Researcher: The target is cysteine dioxygenase from Bacteroidota.

Target sequence: MKSLKQTVEEIKAIVKQEGNHNVRTLASLFTAYPGTDWKQHINYENGVPVTTVLHQDKHLKMLLICWEGGQKSKKHGHPEGGGLIRVLSGTLLETRFAPDDENRMTGIYDYTARSGPAYIHDSEAFHIVENATDEPAVSLHLYSYGLTVSKYQLETSLEQLEQKLRSAA

Starting binder: MRRRFPRLPTPEGLAALARFFAPYLGLSDREVDRLFELIDEGDFERFISELERLVRESKRISPKQKEVALEFLRDYREYIEERYI

This is the structural model for those sequences.
């Protein structure tokens, strides 16, 4: 049975080969992970959900998050390549908010292990994830940091910083 | 006429920050290597924290220059904190 480690290595190979870092292209591999070795990483605490980093490099971050009943995330966005979320056990509630108006709710969705992965990107929404039940829940997350930044924007920002630093000397 | 900062921290963006600050702060090869190690590890929170520390502890730039640099880096920190929880 394919392990988390084997799944990560296959995802890394695709990222290296294609150079494209949108997690949506990785959804098949992410969903196909059939293993139970995520259970070795279970950790629950009172108050806030517990995040375990399963893999991290300059392109990708894979997390396991354990949610006691009633626990929820802050409202947050995602890296440039977006995020995939897959419930492994229990139920999670996702509330989505407009990227241009953080107070405007745009959708509410329930996810279980049967739901398949959810994709999110900042062009579409920010969100809050919550275990609104009394039962524990576990989710697997994959983020891509993207590879490129606007060269013009970066060069312009650094030129402005340099001018300010010189003026302040 | 100020333009927006880079939209998101990416490996390329963070590398550009490190290369920009290294001469202004007079960073040693070890300090520069540490910043790139953090990028390679994907530890962008520690990257920003380390760069902020190097700014605060620098003997090469003025207190006003430190204020300018830290204000600029705050926007990067806020992007990371808003998107990585």
């Amino acid at each position: 049975m394919k392990s988390l480690k084997q799944t990560v290595e296959e995802i890394k190979a695709i990222v290296k080969q294609e150079g494209n870092h949108n997690v949506r292209t990785l959804a098949s591999l992410f969903t196909a992970y059939p293993g139970t070795d995520w259970k070795q990483h279970i950790n629950y605490e009172n108050g806030v959900p517990v995040t375990t980093v399963l893999h991290q490099d300059k392109h990708l971050k894979m997390l396991l998050i354990c949610w006691e009943g009633g626990q929820k995330s802050k409202k947050h966005g995602h890296p440039e390549g977006g995020g995939l979320i897959r419930v492994l056990s229990g139920t999670l509630l996702e509330t989505r908010f407009a990227p241009d108006d953080e107070n405007r709710m745009t959708g509410i969705y329930d996810y279980t292990a049967r739901s398949g992965p959810a994709y999110i990107h900042d062009s579409e929404a920010f969100h809050i994830v919550e275990n609104a039940t009394d039962e524990p829940a576990v989710s697997l997350h994959l983020y891509s940091y993207g590879l490129t930044v606007s060269k013009y924007q970066l060069e312009t920002s650094l030129e402005q910083l340099e001018q300010k630093l010189r003026s302040a000397a | 006429m100020r333009r927006r900062f880079p939209r998101l921290p990416t490996p390329e963006g963070l590398a550009a920050l490190a290369r920009f600050f290294a001469p202004y702060l007079g960073l040693s090869d070890r300090e520069v290597d540490r910043l790139f190690e953090l990028i390679d590890e994907g530890d962008f929170e520690r990257f920003i924290s380390e760069l902020e520390r190097l700014v605060r502890e620098s003997k090469r730039i003025s207190p006003k220059q430190k204020e300018v640099a830290l204000e600029f880096l705050r926007d990067y920190r806020e992007y990371i904190e808003e998107r990585y929880i």

Modeller: All structures here are computed, as is every judgement of whether binding rises, falls or holds.

Researcher: Does pairing P11A in the binder's first helix with D40E in its second improve complementarity with the target?

Modeller: Yes, predicted binding improves. Alanine rests against target K58, as proline did. Glutamate keeps the aspartate's salt bridge and backbone hydrogen bond to K58, and its longer side chain also lies against that lysine. Binder I85 gains contact with target H76. The closer fit around K58 may help, but neither replacement can take the credit alone. Both carry forward in the running best.

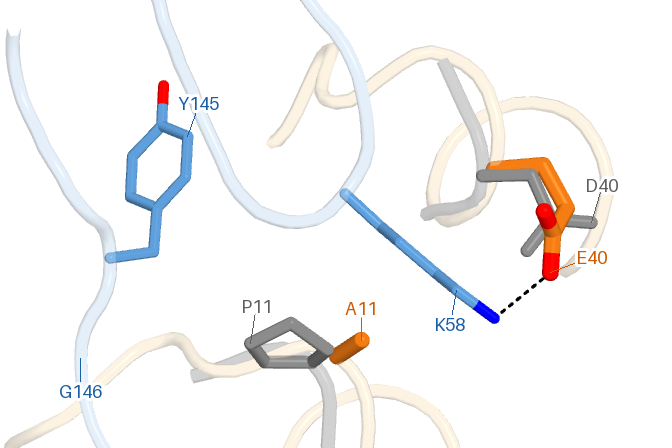
P11A and D40E near target K58, Y145 and G146, with old side chains gray, new ones orange and target residues blue. These views use one predicted model apiece and draw its polar contacts as dashes; the text goes by what most predictions agree on, which may be fewer bonds.

Researcher: Does the R83Q variant, in the binder's fourth helix, retain less affinity than the running best?

Modeller: Yes, it is predicted to retain less. Arginine lies along target G77, H78 and P79 and forms a salt bridge with D122. The shorter, neutral glutamine only grazes that loop and loses the bridge. Binder R7 picks up D122 and binder L8 meets target V149, apparently without compensating.

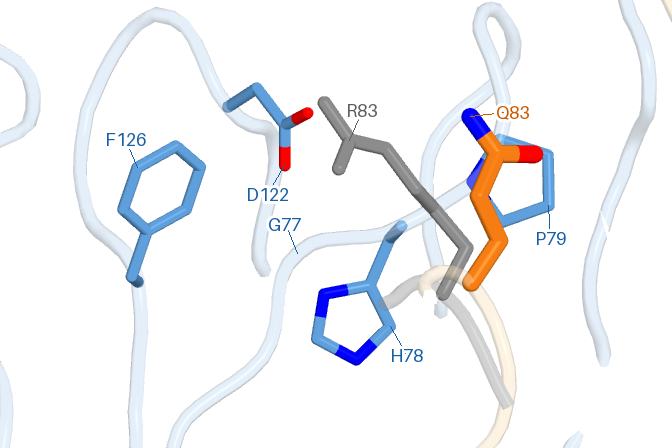
R83Q beside target G77, H78, P79 and D122.

Researcher: With L17D and F20R in the first helix, does the binder still hold on as well?

Modeller: No, it is predicted to hold far less well. Binder F20 normally sits against L158, L161, E162 and L165 on a target helix, while binder L17 just brushes L158. The variant has no reliable modelled placement, so its contacts can't be read. Putting charges against a leucine-rich surface is probably costly, though the blame can't be divided.

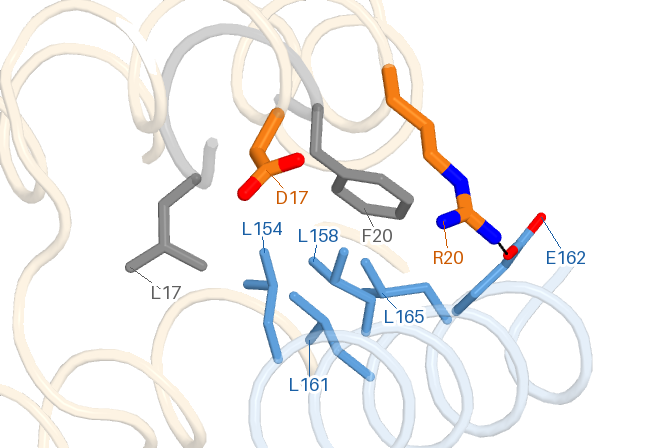
L17D and F20R facing target L158, L161, E162 and L165.

Researcher: So if I introduce T10I, in the loop before the first helix, does binding go down?

Modeller: Yes, it drops in the prediction. Threonine lightly skirts the target loop from Y145 to V149. Isoleucine settles against Y145, but the binder shifts position, and its P9 meets target L147. The larger, nonpolar side chain may gain its contact by disturbing the overall fit.

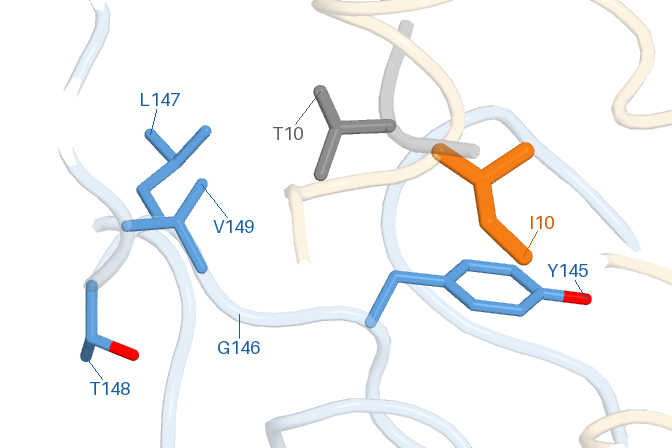
T10I along the target loop from Y145 to V149.

Researcher: What's the effect of A69V, in the fourth helix?

Modeller: Neutral, as predicted. Alanine hardly reaches target L165, whereas valine makes a proper hydrophobic contact. Other binder residues already cover that leucine, which may be why more contact adds little. We keep alanine.

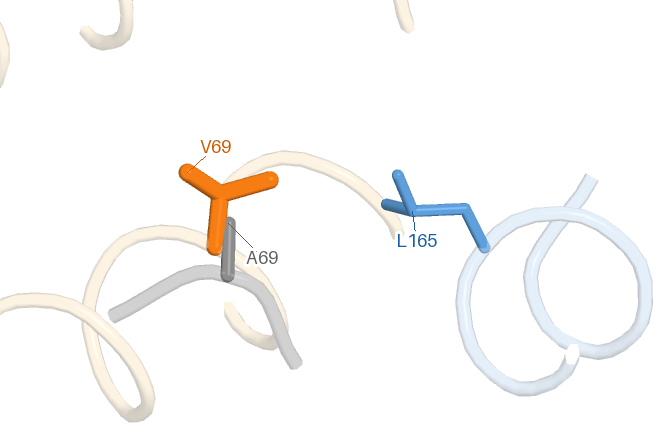
A69V next to target L165.

Researcher: Does Q65W, a turn earlier in that helix, improve complementarity?

Modeller: No, modelled binding worsens. Glutamine hydrogen-bonds to the backbone of target L165 and nestles against L165, A168 and A169. Tryptophan keeps only the side-on contact with L165. Binder Y24 also loses L165, and binder S62 loses its hydrogen bond to the target's A168 backbone. The end of this target helix seems to suit a slim polar partner better than a bulky ring.

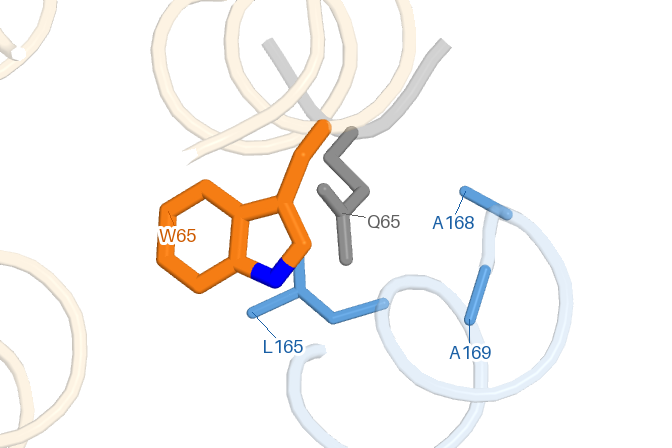
Q65W beside target L165, A168 and A169.

Researcher: Does the P6W variant, in the binder's opening loop, retain less affinity?

Modeller: No, expected affinity is about the same. Proline only skims target Q153 in the running best, and tryptophan finds no lasting partner. Binder Y84 gains contact with target Y143, with no evident benefit. Proline stays.

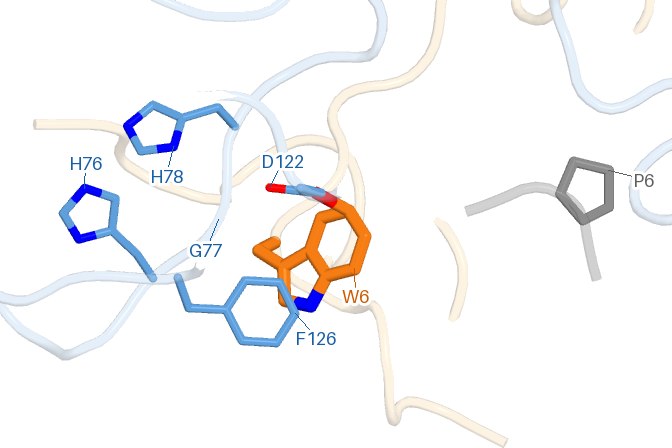
P6W near target H76, G77, H78 and D122, with the old binder overlaid on the new pose.

Researcher: With L8F in the same loop, does the binder hold on as well as before?

Modeller: No, its predicted hold is weaker. Leucine has only a glancing contact with target V149, while phenylalanine lies against target G77, H78 and P79. Binder R83 uses that same patch, so crowding is possible, but the contacts alone don't explain the loss.

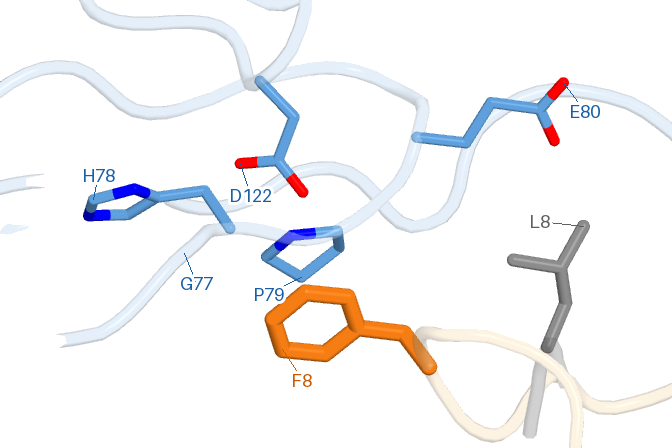
L8F beside target G77, H78, P79 and E80.

Researcher: If I introduce A11M in the first helix, does binding go down?

Modeller: Yes, predicted binding drops sharply. Both side chains touch target K58, so no lost contact accounts for it. Since proline and alanine are both accommodated, I infer that the space suits a compact residue and methionine is too long.

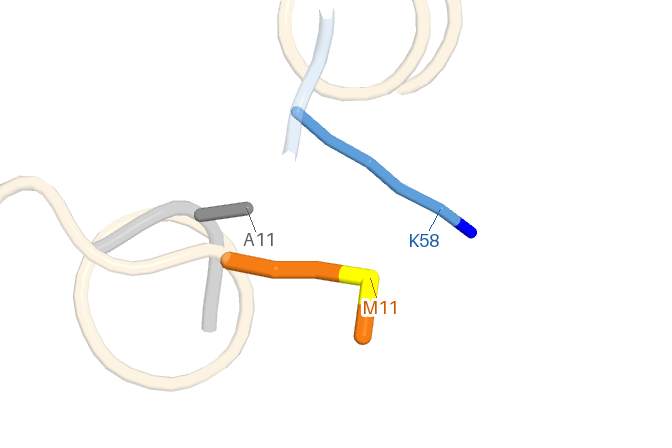
A11M against target K58.

Researcher: What's the effect of R2S, near the binder's N-terminus?

Modeller: Positive, by prediction. Neither arginine nor serine keeps a stable contact with the target, so the interface offers no explanation. Removing a long, charged side chain could act indirectly, but that is a guess. R2S joins P11A and D40E in the running best.

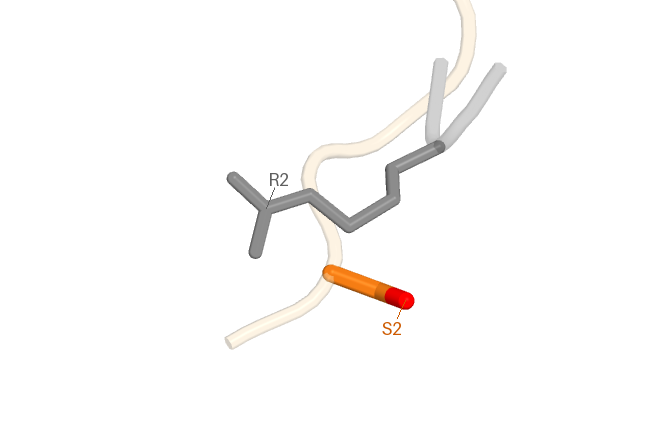
R2S with the old binder overlaid on the new pose and no target residue close enough to draw.

Researcher: Does F20I, in the first helix, improve complementarity?

Modeller: No, computed binding worsens. Phenylalanine spans target L158, L161, E162 and L165, while isoleucine reaches only L158 and E162. Binder A16 also comes away from target L154. Hydrophobicity alone seems insufficient here, and the ring's breadth probably matters.

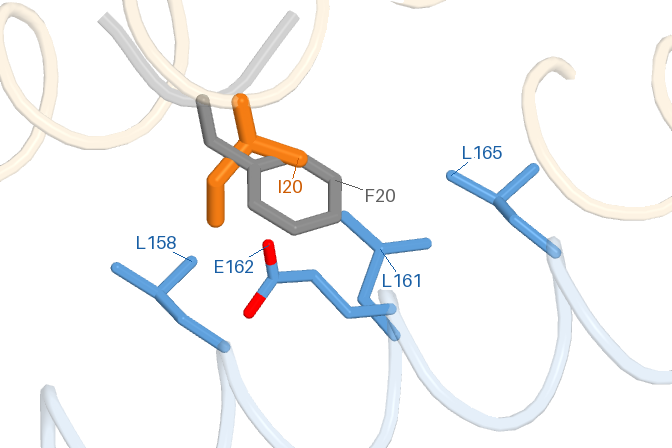
F20I facing target L158, L161, E162 and L165.

Researcher: Does the I85M variant, at the binder's C-terminus, retain less affinity?

Modeller: No, it is predicted to retain about as much. Isoleucine touches target P79 and Y145, with a backbone hydrogen bond to K61. Methionine moves to target H76 and makes a backbone hydrogen bond to Y143. It looks like an even trade, and we keep isoleucine.

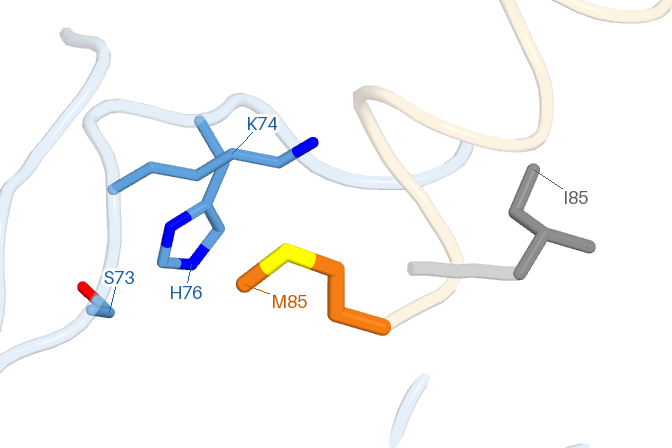
I85M near target S73, K74 and H76, with the old binder overlaid on the new pose.

Researcher: With I85M plus D43E, in the loop before the third helix, does the binder hold on as well?

Modeller: No, the modelled hold is weaker. Aspartate scarcely touches target Q56, and glutamate reaches it with a hydrogen bond. Methionine again gives up isoleucine's contacts for target H76, this time without the bond to Y143. Since I85M alone is neutral, D43E or the pairing is the likely cause, despite its new hydrogen bond.

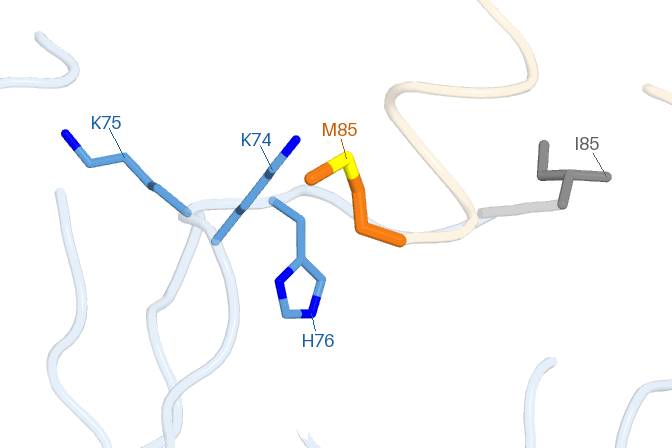
I85M in the variant also carrying D43E, near target K74, K75 and H76, with the old binder overlaid on the new pose.

Researcher: If I introduce R83E in the fourth helix, does binding go down?

Modeller: Yes, the predicted drop is large. The salt bridge to target D122 disappears, and glutamate only brushes target H76 and G77. Binder E82 loses its backbone hydrogen bond to G77, although binder I85 gains one to H76. Arginine, glutamine and glutamate fare progressively worse, which fits attraction to D122 giving way to repulsion.

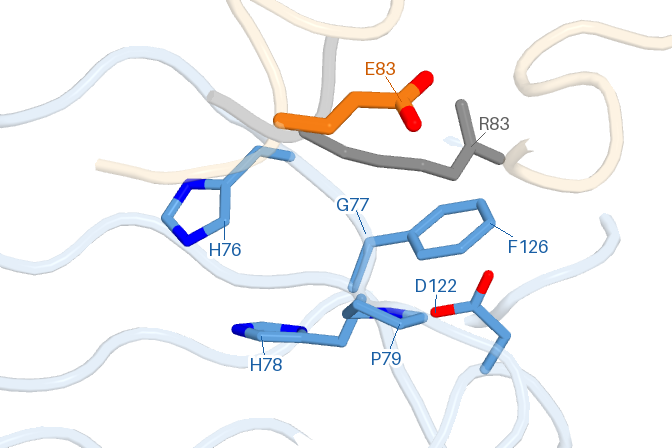
R83E near target H76, G77, H78 and D122.

Researcher: What's the effect of E82R, in the fourth helix, together with I85M?

Modeller: Negative, in the prediction. Binder position 82 keeps its hydrogen bond to target G77, which uses only backbone atoms. Methionine leaves isoleucine's partners for target I65, W67, S73 and H76, with a backbone hydrogen bond to Y143. Given I85M's neutrality alone, the charge reversal or the pairing probably hurts, though the contacts don't show how.

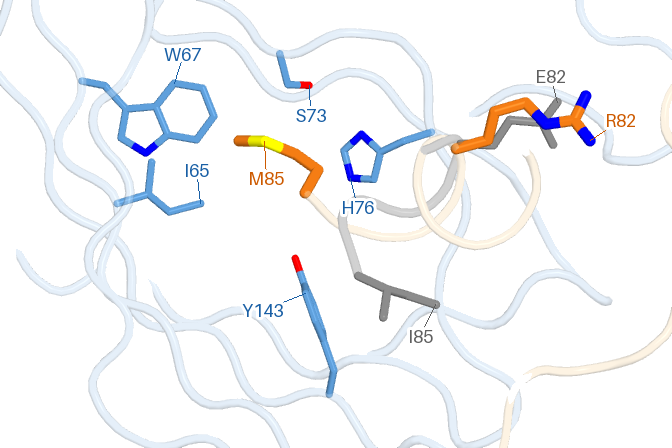
E82R and I85M near target I65, W67, S73, H76 and Y143, with the old binder overlaid on the new pose.

Researcher: Which design is best overall?

Modeller: The one carrying R2S, P11A and D40E. It has a confidently modelled interface and is predicted to bind far better than the start.

Final binder: MSRRFPRLPTAEGLAALARFFAPYLGLSDREVDRLFELIEEGDFERFISELERLVRESKRISPKQKEVALEFLRDYREYIEERYI

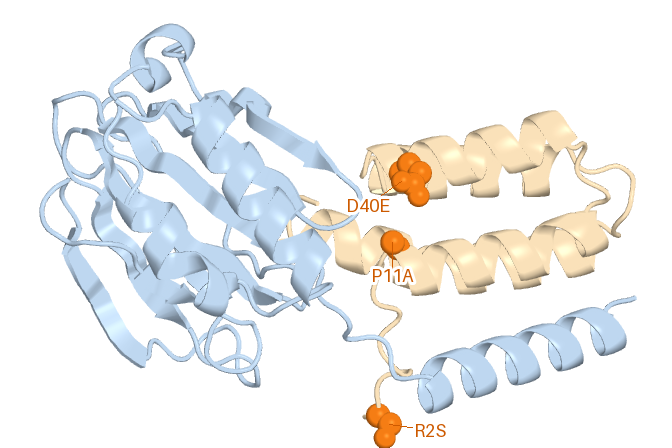
The final complex, with the target pale blue, the binder pale orange and side chains that differ from the start as orange spheres.

Researcher: What does this target want from a binder?

Modeller: The predictions favor hydrophobic cover for the target helix bearing L158, L161 and L165. That means a broad ring at binder position 20, supported by F21, Y24, V68 and F72. At that helix's end, they favor binder Q65 and S62 hydrogen-bonding to the target backbone.

Around target K58, they favor a small residue at binder position 11 with glutamate at 40. By target G77 and H78, they favor arginine at binder position 83, reaching target D122, alongside the backbone hydrogen bond from binder E82.

They disfavor charging binder positions 17 and 20 together, removing or reversing the charge at 83, and adding bulk at 8, 10, 11 or 65. An extra contact alone is no guarantee of better predicted binding.